Side-chain swaps in a minibinder against ribosomal protein L7Ae

The target was the 50S ribosomal protein L7Ae from Acidaminococcus: MKTDEQLYFALGLAQKAGKTASGDMAVSEALKKGMGCYAVLAEDAAPRTVEKVVALCKETHVPFTKRLTAARLGQALGKAPRAAVVLLDKNFMKMMI

The starting design was a helical minibinder of 84 residues: SDDDDDRKERGLIRLLIYLFEAFDSYARRLRRSPRNRRLRRRLRRVLRAIERALIALARVTRDSSFRRRYRAFARYVRRYRRRQ

Computed backbone of the complex, before any changes:
Amino acid sequence: MKTDEQLYFALGLAQKAGKTASGDMAVSEALKKGMGCYAVLAEDAAPRTVEKVVALCKETHVPFTKRLTAARLGQALGKAPRAAVVLLDKNFMKMMI
Amino acid sequence: SDDDDDRKERGLIRLLIYLFEAFDSYARRLRRSPRNRRLRRRLRRVLRAIERALIALARVTRDSSFRRRYRAFARYVRRYRRRQ
Repeated sequence: MKTDEQLYFALGLAQKAGKTASGDMAVSEALKKGMGCYAVLAEDAAPRTVEKVVALCKETHVPFTKRLTAARLGQALGKAPRAAVVLLDKNFMKMMI
Repeated sequence: SDDDDDRKERGLIRLLIYLFEAFDSYARRLRRSPRNRRLRRRLRRVLRAIERALIALARVTRDSSFRRRYRAFARYVRRYRRRQ
């Protein structure tokens, strides 16, 4: 089972390509603007954050998953812990399988 | 030079995106036709190309953390390919 390793790699690569949004405001804005392709919520994200992001994903028809800790999501991006990350280019989703 | 290495890294990342798109296409077609030897051979060739691109990325990147990530993922792709 190497799916989390693939996700970690894909997020880092997407960040180098400028194709992620992370942080509460940036995630919300990307989803509302129809720019989101896939959302990743941290396994340990606060319930209020999860509810907010999931509601936006459902409203905007963006698929999502809960995987990796907030610390690992942040590490993948070279940033502080992140409760949610949105991919802005669908091609990076293909590396997660 | 540093600029040349950065340009090469960006180009290899674009190539990697293309190769994963090709992999996904072959993988979907192979799921529909699991005994198709030609599709399986093409899938393995794309995986080999992905592995080579990751090794090239490890050589050109100036980011030591990503050098390790490229190498680790290249090993993962090689193991996956050998199971196909």

The site centred on a target helix bearing Phe9, Gly12, Leu13 and Lys16, with Asn91, Lys94 and Met95 on a helix nearby. The binder's first helix laid Ile13, Leu16, Ile17 and Phe20 along this largely hydrophobic surface, flanked by salt bridges from Glu9 and Glu21. Its second helix contributed Leu54, and its third supplied Phe66, Arg69, Tyr70 and Phe73.

All structures and binding effects described here were predicted by computation, and none was measured in a laboratory. Each round applied one or more swaps to the working design, meaning the best binder up to that point. Swaps always refer to binder residues.

1. The first round combined Glu21→Asn, Phe66→Trp and Ala72→Asn, and predicted affinity rose. In the binder's third helix, Phe66 had rested against target Gly12 and Lys16, and the larger indole also reached target Phe9 and Leu13. A glycine leaves a hollow on a helix that a broad ring can cover, which may explain the gain, although no swap was tested alone. Binder Asn21 still touched target Lys94 but lacked the salt bridge, and position 72 made no lasting contact. Binder Arg69 moved a backbone hydrogen bond from target Gln75 to Tyr8. All three swaps entered the working design.

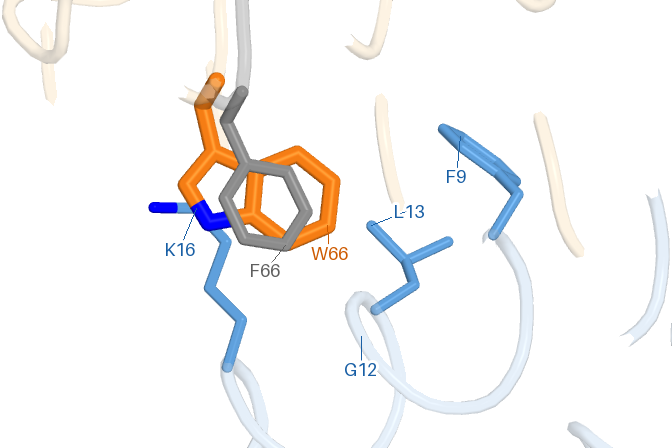
Phe66→Trp, with the old side chain in gray, the new one in orange, and target Phe9, Gly12, Leu13 and Lys16 in blue. Here and below, any dashes link polar atoms that lie close in one sampled model; the discussion ignores those that don't recur across predictions.

2. Arg69→Lys was predicted to be strongly deleterious. From the third helix, arginine had lain against target Tyr8 and hydrogen-bonded to the backbone of target Tyr8 and Ala76. Lysine only grazed this area, and binder Phe23, Tyr76 and Tyr80 lost contact with target Met1. Since the charge was preserved, the reach and branched hydrogen bonding of the guanidinium group probably mattered. Arginine was retained.

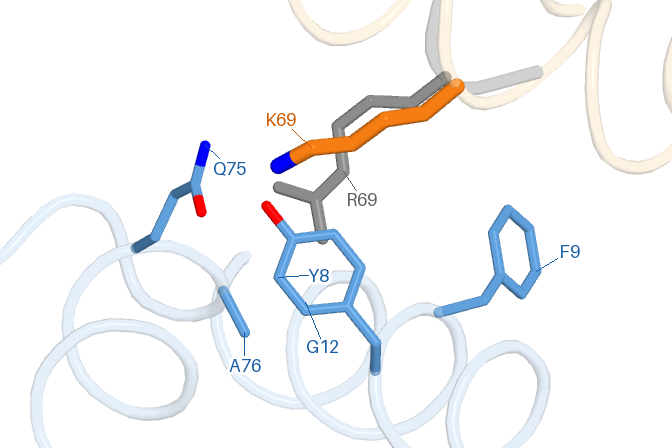
Arg69→Lys beside target Tyr8, Phe9, Gln75 and Ala76.

3. With Tyr70→Lys, predicted affinity fell sharply. The tyrosine, also in the third helix, had packed against target Phe9, whereas the variant could not be placed reliably on the target. Trading a ring for a flexible, charged chain beside a hydrophobic patch was the likely cost, and the swap was dropped.

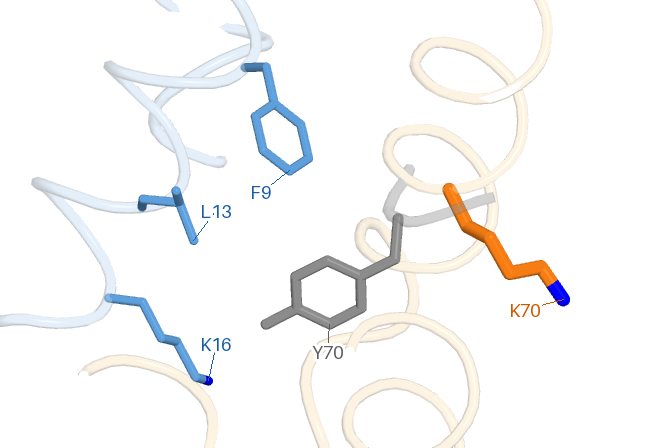
Tyr70→Lys with target Phe9, Leu13 and Lys16.

4. Asp24→Leu, Tyr76→His and Tyr80→Ala together reduced predicted binding. In the first helix, position 24 exchanged a salt bridge to target Lys94 for packing against target Ile97. In the third, His76 kept the hydrogen bond to target Thr3, but neither it nor Ala80 covered target Met1 as the tyrosines had. These losses may have outweighed the gains, which included contact between binder Ile17 and target Met95. None of the swaps was kept.

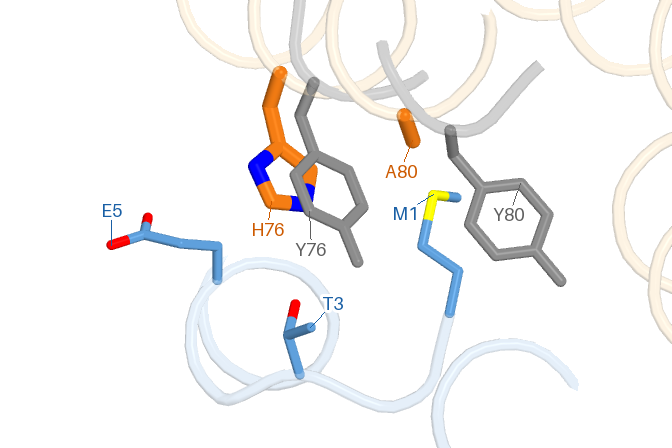
Tyr76→His and Tyr80→Ala near target Met1, Thr3 and Glu5.

5. Leu16→Tyr, made alone in the first helix, was favored by the calculation. Leucine had touched target Phe9, while tyrosine spanned target Phe9, Leu13 and Met95, suggesting that the longer, flat side chain filled the space between the two target helices better. Binder Ile17 also gained contact with target Met95, and binder Phe20 with target Lys2 and Gln6, though binder Asn21 drew away from target Lys94. Tyr16 joined the working design.

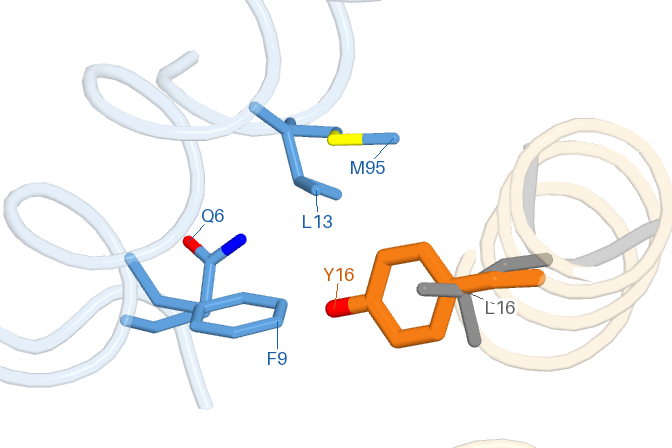
Leu16→Tyr among target Gln6, Phe9, Leu13 and Met95.

6. After Arg10→Leu, Tyr18→Ala and Arg69→Lys, predicted affinity was much lower. Positions 10 and 18 in the first helix had no persistent contact with the target before or after. Lys69 again failed to reproduce the bonds to the backbone of target Tyr8 and Ala76, and round 2 suggested that this swap alone could account for the fall. The set was discarded.

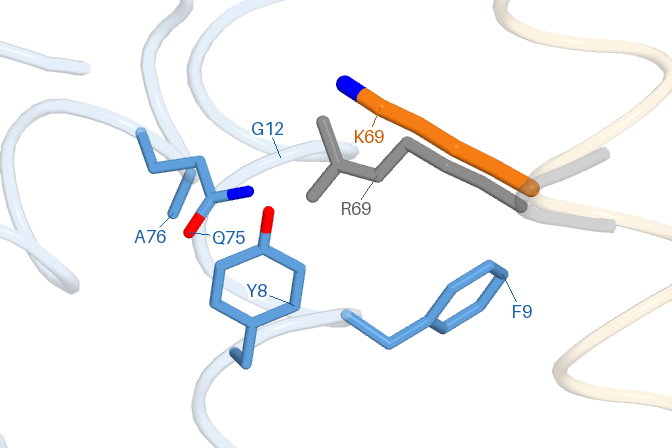
Arg69→Lys with target Tyr8, Phe9, Gly12, Gln75 and Ala76.

7. Phe23→Tyr, Asp24→Ser and Ala53→Val left predicted binding essentially unchanged. In the first helix, Tyr23 stayed against target Met1 and added a hydrogen bond to its backbone. Ser24 gave up the aspartate's salt bridge, which by now ran to target Lys2, but binder Arg28 also ceased to crowd that like-charged lysine. Position 53, in the second helix, stayed out of the interface. Small effects may have cancelled, and the working design stood as before.

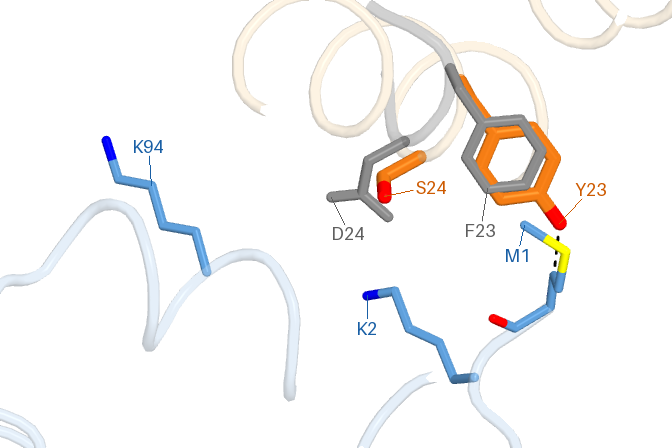
Phe23→Tyr and Asp24→Ser with target Met1, Lys2 and Lys94.

8. The combination of Phe20→Trp, Leu54→Pro and Arg69→Ile was heavily disfavored by the calculation. The binder shifted on the target, and Trp20 gained target Phe9 while losing target Met1 and Lys2. Pro54 lost the leucine's contact with target Phe9 and may have distorted the second helix, since proline lacks a backbone amide hydrogen. Ile69 found new packing from target Phe9 to Lys16, but its side chain could form no hydrogen bonds. Any of the three could have contributed, and none was adopted.

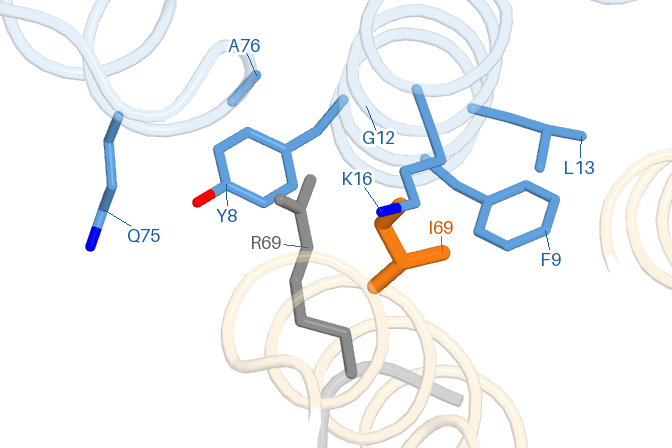
Arg69→Ile amid target Tyr8, Phe9, Gly12, Leu13, Lys16 and Ala76.

9. Arg69→Ile, Tyr70→Glu and Tyr80→Val, all in the third helix, greatly reduced predicted binding. No dependable bound arrangement emerged, so the new contacts were unknown. The old residues had held the target backbone at Tyr8 and Ala76 and packed against target Phe9 and Met1. Removing them while bringing a carboxylate toward the hydrophobic patch plausibly undermined this side of the interface. The variant was set aside.

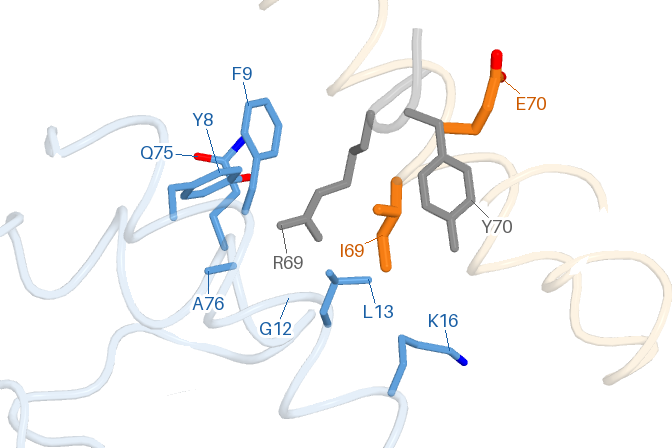
Arg69→Ile and Tyr70→Glu with target Tyr8, Phe9, Leu13 and Ala76.

10. This round made Glu9→Arg, Tyr16→Trp and Ile17→Leu in the first helix, and predicted affinity fell steeply. The binder's position became uncertain. Its Glu9 had paired with target Lys16, which an arginine would be expected to repel. Tryptophan may also have overfilled the space beside target Phe9, Leu13 and Met95, and leucine altered the shape facing target Asn91 and Phe92. These causes could not be separated, and all three swaps were dropped.

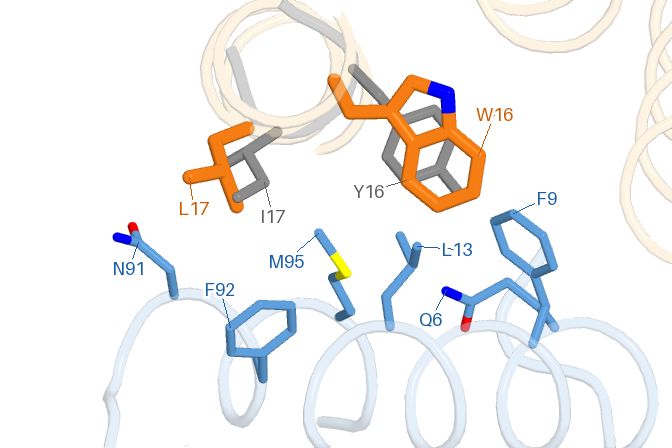
Tyr16→Trp and Ile17→Leu, with the variant laid onto the earlier design's pose, beside target Phe9, Leu13, Asn91, Phe92 and Met95.

11. Asn21→Ile, Phe23→His and Tyr80→Phe were predicted to be highly deleterious as a set. Binder Asn21 had only brushed target Asn91 and Lys94, while binder Phe23 and Tyr80 had both leaned on target Met1. The variant had no well-defined placement, a larger effect than these peripheral contacts readily explained. It was not carried forward.

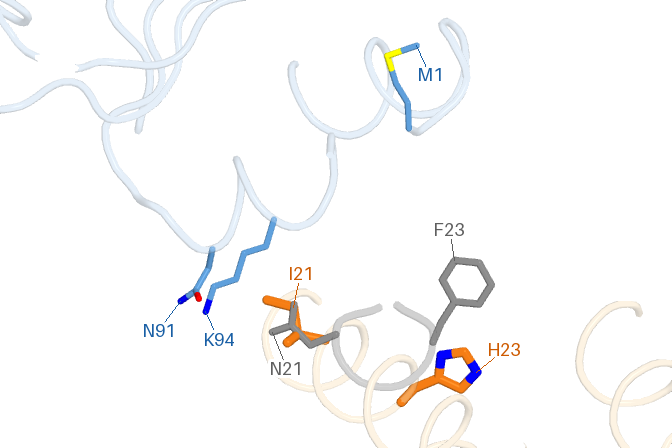
Asn21→Ile and Phe23→His with target Met1, Asn91 and Lys94.

12. For Glu9→Lys, Arg69→Tyr and Tyr70→Ile, predicted affinity was far lower. The swaps reversed the charge facing target Lys16, removed the arginine bonded to the target backbone, and took a ring away from target Phe9. The modelled complex was too uncertain to show what replaced these contacts, although positions 69 and 70 had each been sensitive when changed alone. The working design stayed the same.

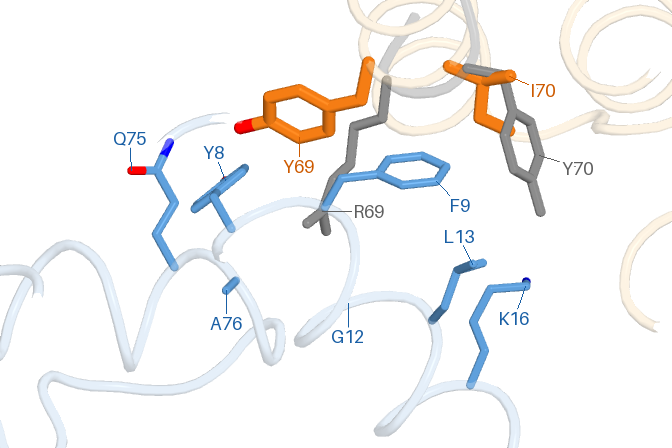
Arg69→Tyr and Tyr70→Ile, with the variant superimposed on the earlier design's pose, near target Tyr8, Phe9, Leu13 and Ala76.

13. The single swap Phe73→Leu sharply reduced predicted binding. This third-helix ring had stretched across target Glu5, Gln6 and Phe9, of which leucine reached only Phe9. The binder moved, bringing its Arg10 against target Ala17 and its Ile13 against target Phe92, but pulling its Tyr16 off target Phe9 and its Phe20 off target Met1 and Lys2. Hydrophobicity alone seemed insufficient here, and phenylalanine was kept.

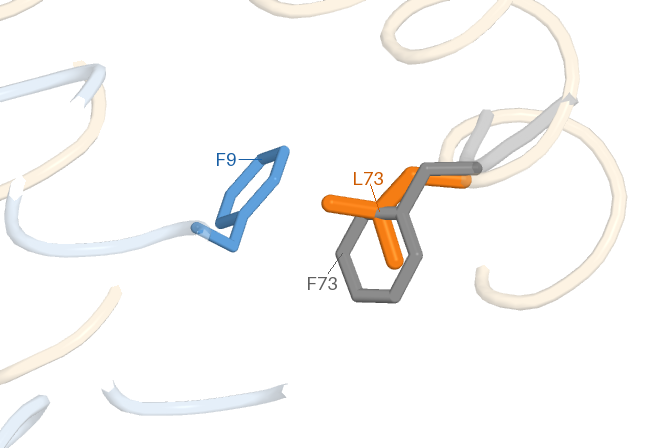
Phe73→Leu beside target Phe9, with the old binder laid onto the new pose.

14. Ile17→Val was strongly disfavored by the calculation. Valine, shorter by one carbon, met target Asn91, Phe92 and Met95 from the first helix just as isoleucine had. The contacts therefore did not explain the result, though a looser fit against the same neighbours was possible. Isoleucine remained.

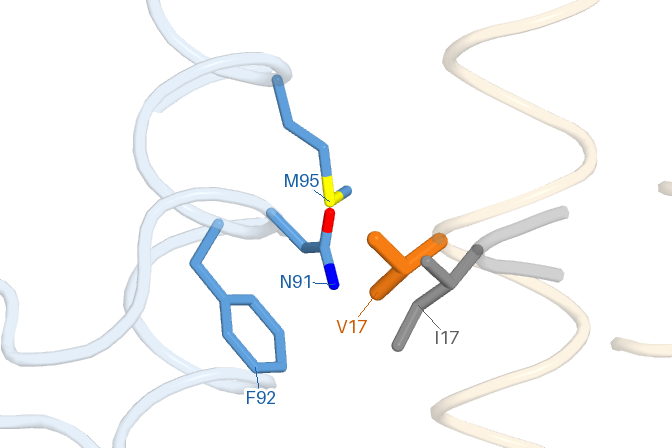
Ile17→Val facing target Asn91, Phe92 and Met95.

15. With Phe73→Asn, predicted affinity fell a long way. The small amide touched target Phe9 but no longer reached target Glu5 or Gln6. Along the same helix, binder Arg69 lost its bond to target Ala76, and binder Tyr76 lost its hold on target Thr3 and Glu5. Together with round 13, this suggested that the full ring helped seat the binder. The swap was rejected.

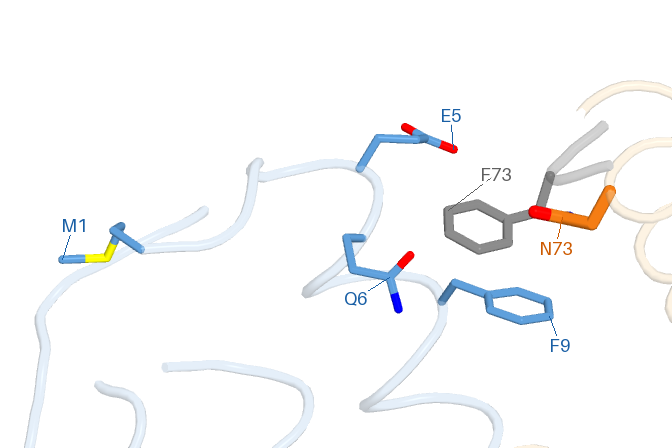
Phe73→Asn with target Met1, Glu5, Gln6 and Phe9.

16. Phe23→Met, Asp24→Leu and Tyr70→Leu gave a much lower predicted affinity. Binder Met23 did not hold target Met1, and Leu24 could not pair with target Lys2, although Leu70 still met target Phe9. Binder Asp63 replaced Glu9 as the partner of target Lys16, and binder Phe20 lost target Met1 and Lys2. A loosened grip on the target's N-terminus was one possible cause, and the missing ring at position 70 another. None of the swaps was retained.

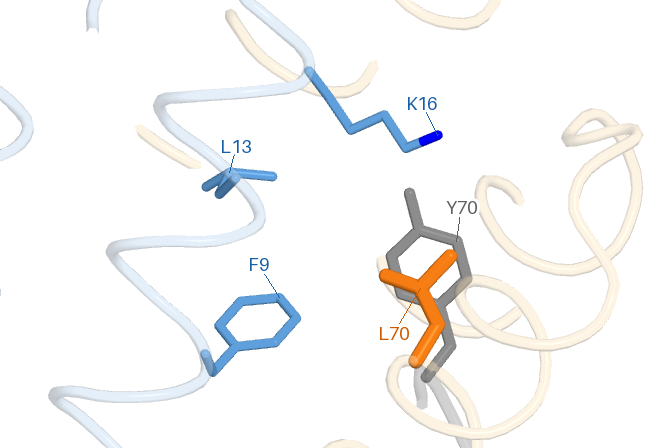
Tyr70→Leu near target Phe9, Leu13 and Lys16.

17. Phe23→Tyr, this time on its own, was predicted to be about neutral. Either ring packed against target Met1, and tyrosine again added a hydrogen bond to that residue's backbone. At the rim of an interface such a bond often just replaces one to water, which may be why it brought no clear gain. The working design kept Phe23.

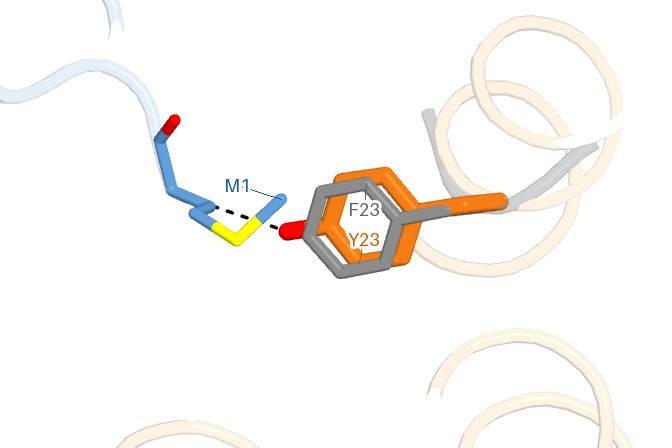
Phe23→Tyr next to target Met1.

18. When Glu9→Asp, Ile13→Val and Leu47→Phe were combined, predicted binding was greatly reduced. The variant could not be positioned with any certainty. The first two swaps shortened first-helix side chains that had reached target Lys16 and Leu13, respectively, while the third enlarged a second-helix residue that had only skimmed target Met1. Lost reach or added bulk could have been responsible, and the set was discarded.

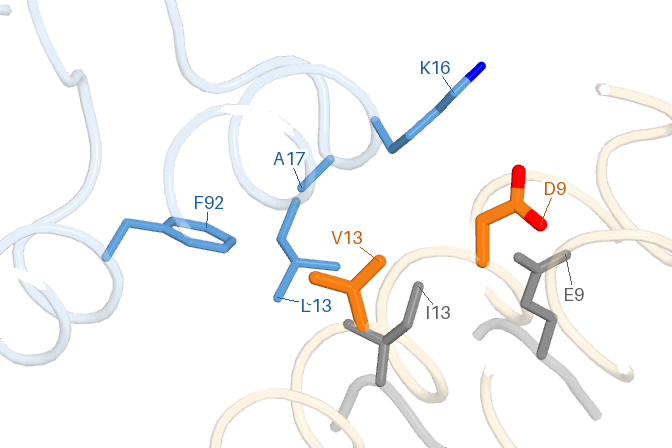
Ile13→Val and Glu9→Asp with target Leu13, Lys16, Ala17 and Phe92.

The best design overall was the working design from round 5: SDDDDDRKERGLIRLYIYLFNAFDSYARRLRRSPRNRRLRRRLRRVLRAIERALIALARVTRDSSWRRRYRNFARYVRRYRRRQ

It carried Leu16→Tyr, Glu21→Asn, Phe66→Trp and Ala72→Asn. Its predicted affinity was far higher than that of the starting design, and its interface was modelled with confidence.

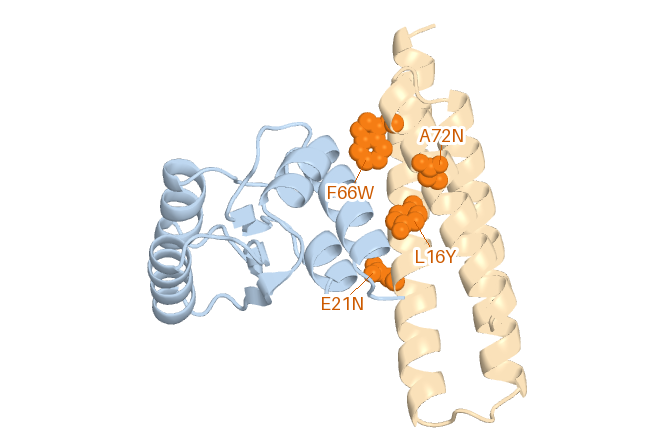
The whole final complex, with the target in pale blue, the binder in pale orange, and the side chains that differ from the start as orange spheres.

Against this target, the predictions favored broad aromatic coverage of the patch around target Phe9, Leu13 and Met95. On the binder, that meant tyrosine at 16, the only gain traced to a single swap, along with tyrosine at 70 and phenylalanine at 73. Tryptophan at 66 fitted the same pattern, though it arrived with other swaps. The predictions also favored isoleucine over valine at 17, facing target Asn91, Phe92 and Met95.

Among polar residues, the clearest preference was for binder Arg69, bonded to the backbone of target Tyr8 and Ala76. Support was less direct for binder Glu9 opposite target Lys16, for hydrophobic residues at binder positions 13 and 54, and for rings at 20, 76 and 80 around target Met1, since these were changed only in groups. Binder position 23 accepted phenylalanine or tyrosine. The predictions argued against lysine at 69 or 70, against smaller side chains at 17 or 73, and against assuming that a chemically similar residue would serve equally well in the core of this interface.